# Fitting a minibinder to the hydrophobic face of NrdR

How does a small protein cover an oily surface whose edges carry charge? This site on NrdR, a transcriptional repressor from Cereibacter sphaeroides, mixes aromatic and aliphatic side chains with lysines, arginines and serines. A binder must bury the first group while leaving the second with polar partners or water.

Target sequence: MRCPFCGNIDTQVKDSRPAEDHVSIRRRRFCPACGGRFTTYERVQLRDLVVIKSSGKREDFDRTKLERSIRIAMQKRPIEPERIDQMISGIVRRLESLGDTDIPSKVIGEIVMESLARIDTVAYVRFASVYKNFQAADDFDKFVSELRPSAPAEE

Starting binder: DEKREEERRRREIERLKKRGRELIKKAKGRNKSVRRKIFFFEFNFELADALDFFFDMEEIEKYVRKLYRILLRILQ

Structure prediction before any mutation:
Amino acid sequence: MRCPFCGNIDTQVKDSRPAEDHVSIRRRRFCPACGGRFTTYERVQLRDLVVIKSSGKREDFDRTKLERSIRIAMQKRPIEPERIDQMISGIVRRLESLGDTDIPSKVIGEIVMESLARIDTVAYVRFASVYKNFQAADDFDKFVSELRPSAPAEE
Amino acid sequence: DEKREEERRRREIERLKKRGRELIKKAKGRNKSVRRKIFFFEFNFELADALDFFFDMEEIEKYVRKLYRILLRILQ
Repeated sequence: MRCPFCGNIDTQVKDSRPAEDHVSIRRRRFCPACGGRFTTYERVQLRDLVVIKSSGKREDFDRTKLERSIRIAMQKRPIEPERIDQMISGIVRRLESLGDTDIPSKVIGEIVMESLARIDTVAYVRFASVYKNFQAADDFDKFVSELRPSAPAEE
Repeated sequence: DEKREEERRRREIERLKKRGRELIKKAKGRNKSVRRKIFFFEFNFELADALDFFFDMEEIEKYVRKLYRILLRILQ
């Protein structure tokens, strides 16, 4: 690993342990050329994926954005953080198994809704209600007035 | 450029959310029925903004603006 202070390539790992997020390895590193110390985090990266949005726009797959949408749908739900992390990792693996590098966001949205439905019905309804309103071409008032899905459950 | 346009849309989304939250604060304390409707809007403002993985900023701005307009009508 290249030292960020002096550019020396032959830096040394002095300590490695699982990070608190359970999906990274934290490594403490030392540069013998300048004495610099720094920390790196190592995550699995299987492939570079590209998301094709409904507009046709192409964006790099951003796991952090996907996680945020799912965690908000899970807000105040009694679901362990580990289970959410496992769900997200499973979604990524499923997407990578499709064989294409460019994946329509609609496909990803459907996979997310399937996964949420298996884990928590309330989170599924929350996500699906908002997500499908973006896909409807139409007046939100009309859709809400005809609504079968209820407001988020009171806790 | 595209980055400046995206930042402008993000600022507008935040502005609409802020105004929506202010309306919600003024409406709190009325009755239980209003509180449940308010929670629905608070949640939808946050989730809509978080769907930037699936939708572009223009689509999100339109949706957040619709939510704000509906909130205004309900609280009249």

The binder has 76 residues in three helices, and meets the site with helix 2, helix 3 and the loop between them. All structures here are computed, as are the outcomes judged from their interfaces; nothing is measured.

Each candidate is made from, and compared with, the best design so far, called the reference. Changed residues always belong to the binder, and the residues they touch to the target.

## The central loop and its flanks

Binder Leu51 lies against the target's Phe127, Val130 and Phe134, while Phe53 fills a pocket including Val51, Phe61, Leu66 and Ile108. Could Leu51→Met/Phe53→Met weaken the predicted interaction?

Prediction: Unlikely; it should strengthen it. Met51 adds Tyr131, and Met53 keeps the same neighbours. Flexible methionines may fit these hollows better, though neither is tested alone. This candidate becomes the reference.

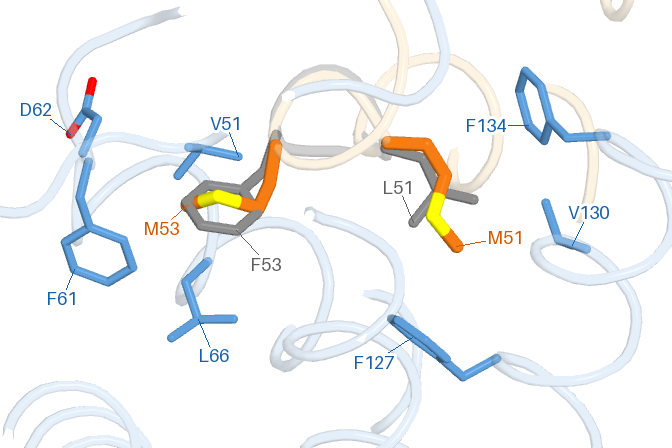
Leu51→Met/Phe53→Met near target Phe61, Leu66, Phe127 and Phe134, with old side chains gray, new ones orange and target residues blue. The close-ups each come from a single predicted structure, whose polar contacts are dashed; the text follows the consensus of the predictions, so the two can differ.

Binder Phe43 rests on Ile72, Ala73 and Arg126, Leu47 on Ser69, Ile72 and Val130, and Arg73 grazes Phe140. True or false: with Phe43→Tyr/Leu47→Ile/Arg73→Phe, predicted binding falls below the reference.

Prediction: True, it binds less well. Phe73 settles on Phe140, but Tyr43 leaves Ile72 and Ala73, and Ile47 leaves Ser69. Helix 2 probably sits less snugly.

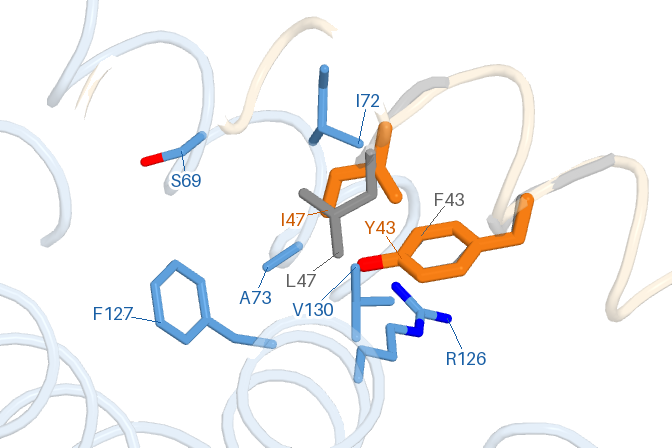
Phe43→Tyr/Leu47→Ile beside target Ile72, Ala73, Arg126 and Val130.

Binder Glu59 hydrogen-bonds to target Ser54. We need a binder at least as good as the reference; does Glu59→Gln clear that bar?

Prediction: Yes, it matches it. The amide keeps the hydrogen bond, so the charge seems dispensable. Here, as with every tie, the reference stays.

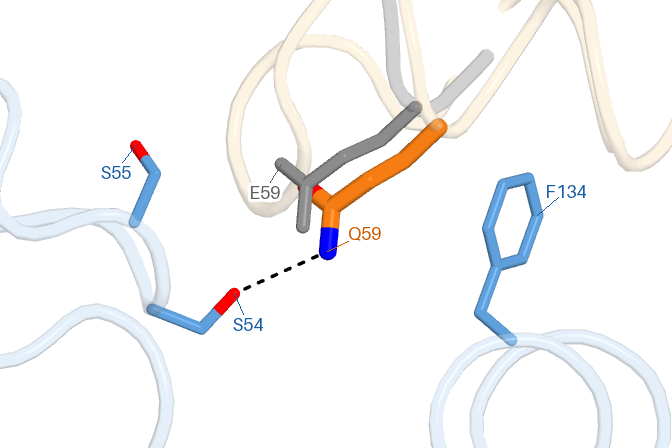
Glu59→Gln near target Ser54 and Ser55.

Binder Phe39 has no steady partner, Glu46 brushes Ile72, and Met53 occupies the Phe61 pocket. Does Phe39→Tyr/Glu46→Met/Met53→Thr give better predicted affinity?

Prediction: No, about equal affinity. Thr53 trades its packing for a hydrogen bond to the Leu66 backbone, Met46 covers Ile72 and Gln75, and Tyr39 hardly reaches the target. Gains and losses may cancel.

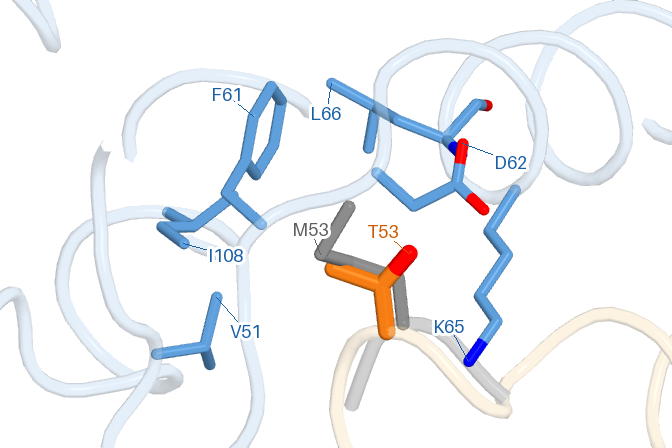
Met53→Thr among target Val51, Phe61, Leu66 and Ile108.

## Helix 2 and the target's C-terminal end

Binder Lys37 leans on target Leu147. Could Lys37→Pro weaken the modelled interaction?

Prediction: Unlikely; it should stay similar. Pro37 has no lasting contact, which suggests that the lysine contributes little.

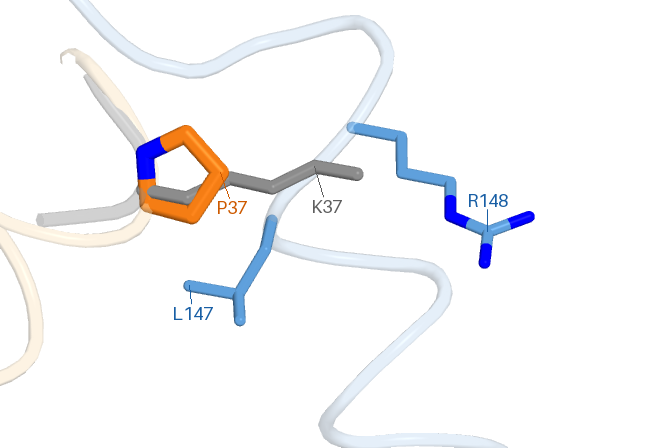
Lys37→Pro near target Leu147 and Arg148.

Binder Asn44 only skims target Val130. True or false: with Asn44→Phe, the binder is expected to bind less well than the reference.

Prediction: False; it binds better now. Phe44 packs against Val130, and a nonpolar side chain plausibly suits this oily spot better than an amide that costs energy to strip of water. This single change is carried forward.

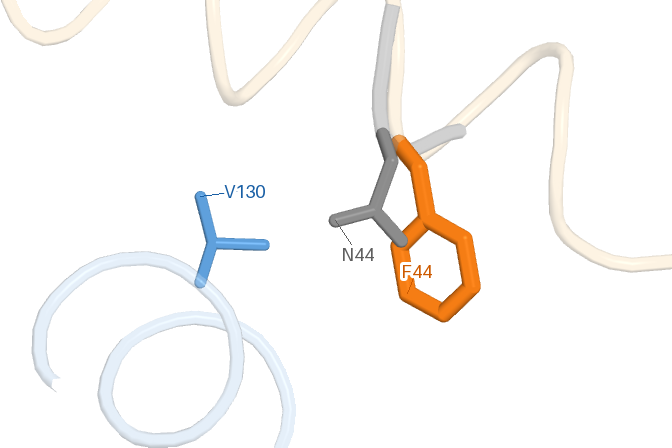
Asn44→Phe beside target Val130.

Binder Glu6 makes no steady contact, Phe44 touches Val130, and Ile70 lies on Phe140, Phe143 and Val144. Does Glu6→Trp/Phe44→Leu/Ile70→Glu at least match the reference?

Prediction: Yes, and it surpasses it. Leu44 reaches Phe143 and Leu147, while binder Phe40 gains Arg148 and Tyr63 hydrogen-bonds to Asn133. Trp6 touches nothing steadily, and Glu70 keeps Phe140 but sits near the like charge of Asp141. Repacking around position 44 may explain the gain, though no change is isolated. All three enter the reference.

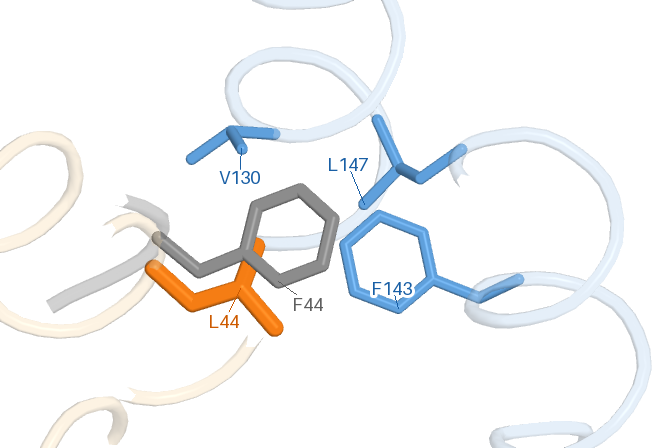
Phe44→Leu among target Val130, Phe143 and Leu147.

Binder Leu23 has no target partner, and Phe43 now touches Ile72, Arg126 and Pro152. Phe54 packs among Ile108, Gly109, Phe127 and Tyr131, its backbone bonded to Ser54 and Ser105. Does Leu23→Val/Phe43→Ala/Phe54→Leu improve predicted affinity?

Prediction: No, far poorer affinity. Ala43 retains only Arg126, and Leu54 loses Gly109 and the backbone bond to Ser54. Val23 stays out of contact. Removing two rings probably leaves both patches underfilled.

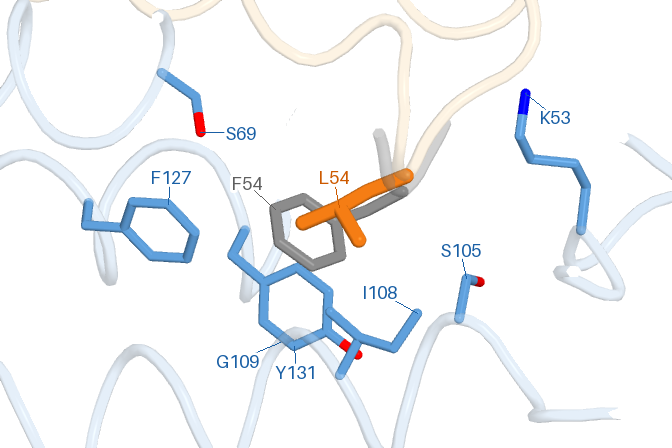
Phe54→Leu among target Ser105, Ile108, Gly109, Phe127 and Tyr131.

In this reference, binder Lys37 has no steady contact and Leu44 meets Phe143 and Leu147. Could Lys37→Phe/Leu44→Phe weaken the computed interaction?

Prediction: Yes, it likely weakens it. Phe37 spreads over Val144 and Leu147 through Pro149, and Phe44 adds Val130, but the binder's Phe40 loses Arg148 and its Tyr63 loses the bond to Asn133. The added bulk may displace existing interactions.

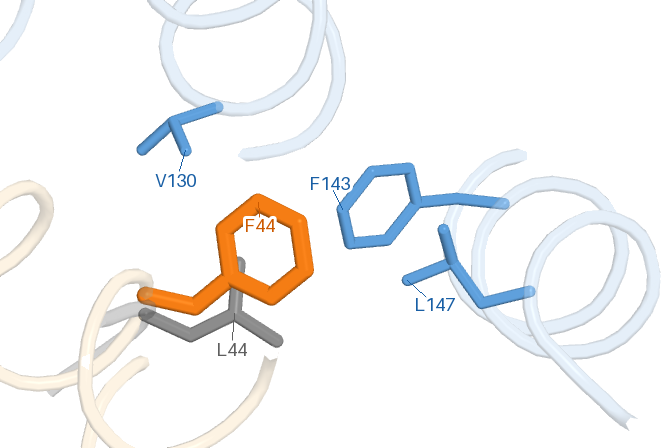
Leu44→Phe among target Val130, Phe143 and Leu147.

## The rim along helix 3

Binder Ser33 has no target partner, and Lys66 lightly touches Asn133, Ala136, Ala137 and Phe140. True or false: Ser33→Lys/Lys66→Arg lowers predicted binding.

Prediction: False; it binds just as well. Lys33 finds no partner, and Arg66 hydrogen-bonds to the Asp138 backbone. At the rim, such a bond may merely replace one to water.

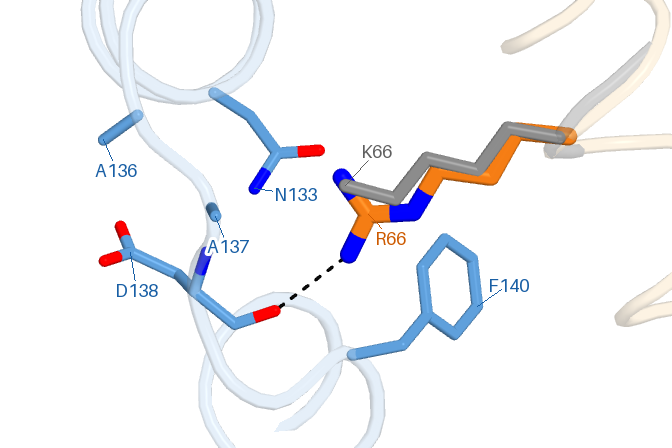
Lys66→Arg near target Asn133, Asp138 and Phe140.

Binder Glu59 still hydrogen-bonds to target Ser54. Is Glu59→Leu at least as good as the reference?

Prediction: Yes, it matches it. Leu59 gives up the bond and lies against Phe134, Ala137 and Asp138, while some helix 2 contacts lapse. The exchange appears even.

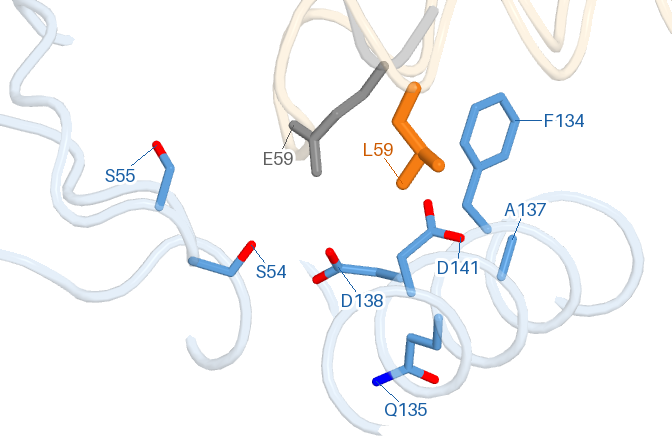
Glu59→Leu near target Ser54, Phe134, Ala137 and Asp138.

## The patch around target Ile72 and its surroundings

Binder Arg36 has no steady contact here, and Leu47 sits on Ile72, Arg126 and Val130. Does Arg36→Leu/Leu47→Met raise predicted affinity?

Prediction: No, about equal affinity. Leu36 stays unengaged, while Met47 exchanges Arg126 for Ser69, Ala73 and Phe127. Leucine may already fill this space adequately.

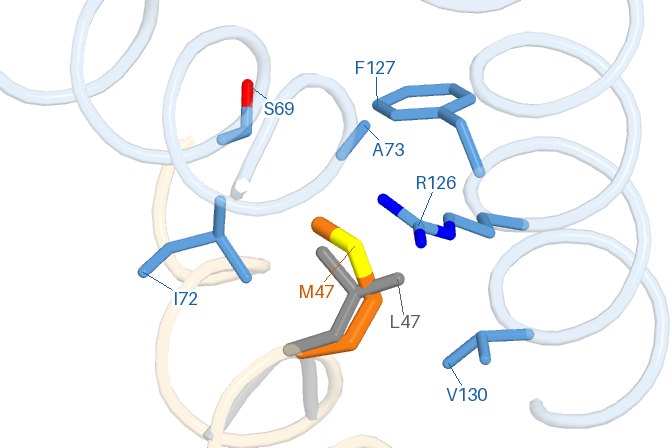
Leu47→Met among target Ser69, Ile72, Ala73, Phe127 and Val130.

Binder Leu47 has those same partners, and Met53 touches Val51, Phe61, Lys65, Leu66 and Ile108. Could Leu47→Met/Met53→Leu weaken the modelled interaction?

Prediction: Unlikely; it should stay similar. Met47 spreads out as before, and Leu53 loses Val51 and Ile108. The pocket seems to tolerate incomplete filling.

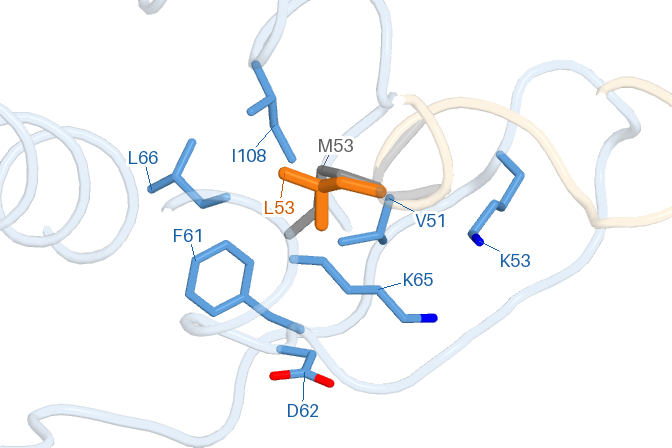
Met53→Leu among target Val51, Phe61, Leu66 and Ile108.

Binder Lys37 is unengaged, and Glu59 bonds to target Ser54. True or false: Lys37→Tyr/Glu59→Thr is expected to bind less well than the reference.

Prediction: True. Tyr37 lies on Leu147 and Arg148, while binder Phe40 loses Arg148, and Thr59 swaps its hydrogen bond for contact with Phe134. Both losses also occur in the tie with Leu59, so the contacts do not fully explain this result.

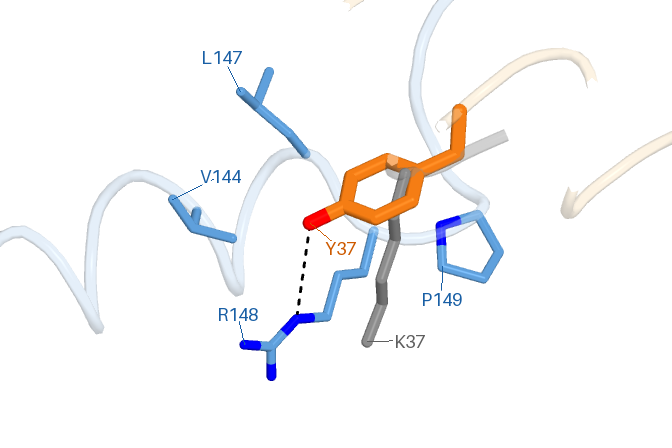
Lys37→Tyr near target Leu147 and Arg148.

Binder Leu47 covers Ile72, Arg126 and Val130, and Ala50 meets Arg68 at the end of helix 2. Does Leu47→Val/Ala50→Pro hold level with the reference?

Prediction: No, it falls far short. Val47 loses Arg126, Pro50 adds Ser69 and Ile72, and binder Phe43 and Ala48 leave Ile72 and Phe134 respectively. Valine is short and a poor helix former, and proline lacks a backbone hydrogen-bond donor, so either could disturb the helix.

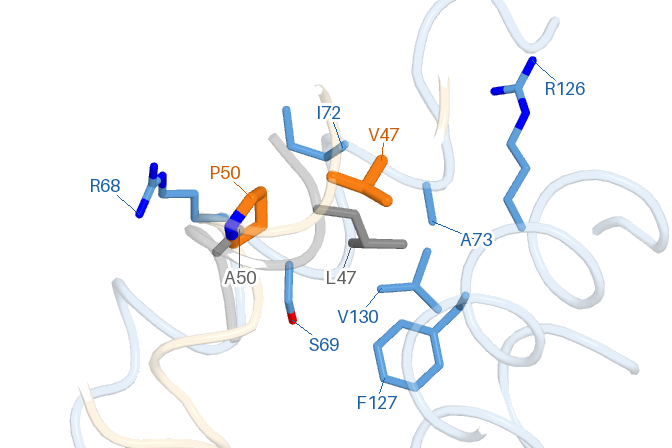
Leu47→Val/Ala50→Pro near target Arg68, Ile72, Arg126 and Val130.

Binder Ser33 makes no steady contact. Does Ser33→Lys alone give better predicted affinity?

Prediction: No, about equal affinity. The lysine likewise touches nothing, presumably because it lies outside the interface.

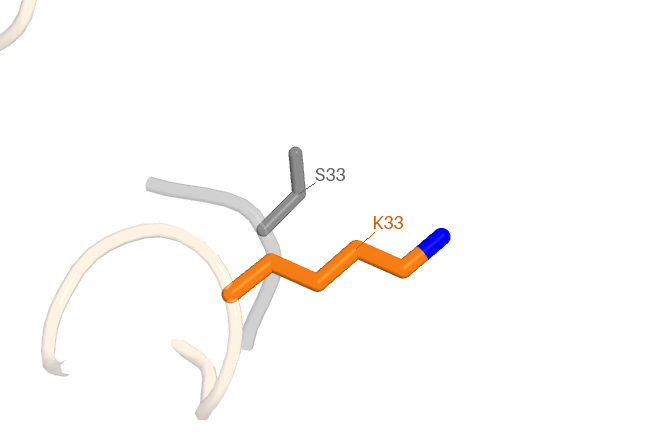
Ser33→Lys, with no target residue near enough to be drawn.

Binder Leu47 rests on Ile72, Arg126 and Val130, and Glu59 bonds to Ser54. Could Leu47→Phe/Glu59→Asn weaken the computed interaction?

Prediction: Yes, it likely does. Phe47 adds Ala73 and Phe127, but Asn59 only brushes Ser54 and Phe134, and binder Phe54 loses its backbone bond to Ser54. The larger ring or the shorter polar side chain may unsettle the loop.

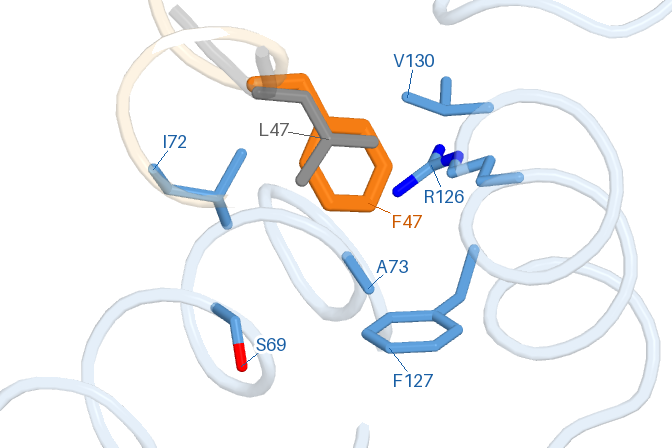
Leu47→Phe among target Ile72, Ala73, Arg126, Phe127 and Val130.

Binder Lys37 is free, Phe43 touches Ile72, Arg126 and Pro152, and Met53 fills the Phe61 pocket. True or false: Lys37→Phe/Phe43→Ala/Met53→Leu lowers predicted binding.

Prediction: True, it binds less well. Phe37 gains Val144 and Leu147, Ala43 scarcely reaches Arg126, and Leu53 loses Val51 and Ile108. Since Leu53 is tolerated in an earlier candidate, suspicion falls on the other two changes.

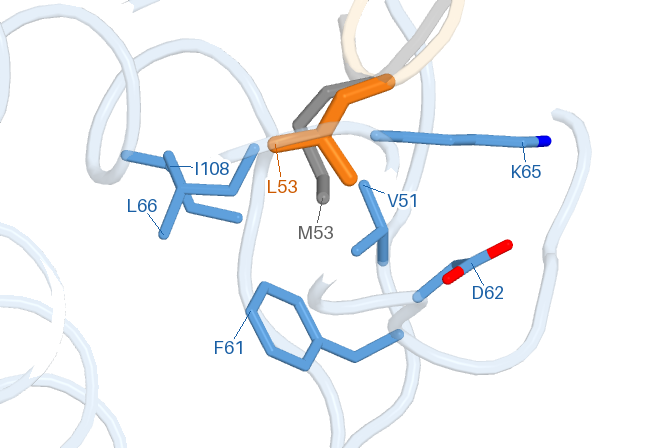
Met53→Leu near target Val51, Phe61, Leu66 and Ile108.

## The interface as a whole

The best design carries Glu6→Trp/Asn44→Leu/Leu51→Met/Phe53→Met/Ile70→Glu. It is predicted to bind far better than the starting binder, with a confidently modelled interface.

Final binder: DEKREWERRRREIERLKKRGRELIKKAKGRNKSVRRKIFFFEFLFELADAMDMFFDMEEIEKYVRKLYRELLRILQ

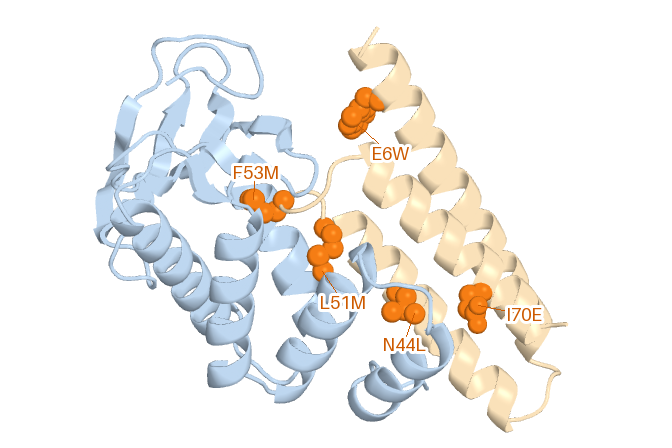
The final complex, with the target pale blue, the binder pale orange and side chains that differ from the start as orange spheres.

What does this target want? The predictions favor a hydrophobic loop with polar anchors. Binder Met51 covers the target's Phe127, Tyr131 and Phe134, and Phe54 lies by Ile108 and Gly109 with its backbone bonded to Ser54 and Ser105. Binder Asp52 forms a salt bridge with target Arg68. Position 53 takes methionine, though smaller residues are tolerated alongside other changes.

On helix 2, they favor phenylalanine at 43, a nonpolar residue at 44, and leucine or methionine at 47. On helix 3, binder Tyr63 and Leu67 meet the target's Asn133 and Phe140 respectively, while position 59 accepts glutamate, glutamine or leucine.

They disfavor candidates that shrink the rings at 43 or 54, put valine, isoleucine or phenylalanine at 47, introduce proline at 50, or add an aromatic at 37. Each warning comes from combined changes, so individual blame remains uncertain. Extra contacts alone are a poor guide: the predictions favor side chains that fit while preserving the packing and backbone bonds around them.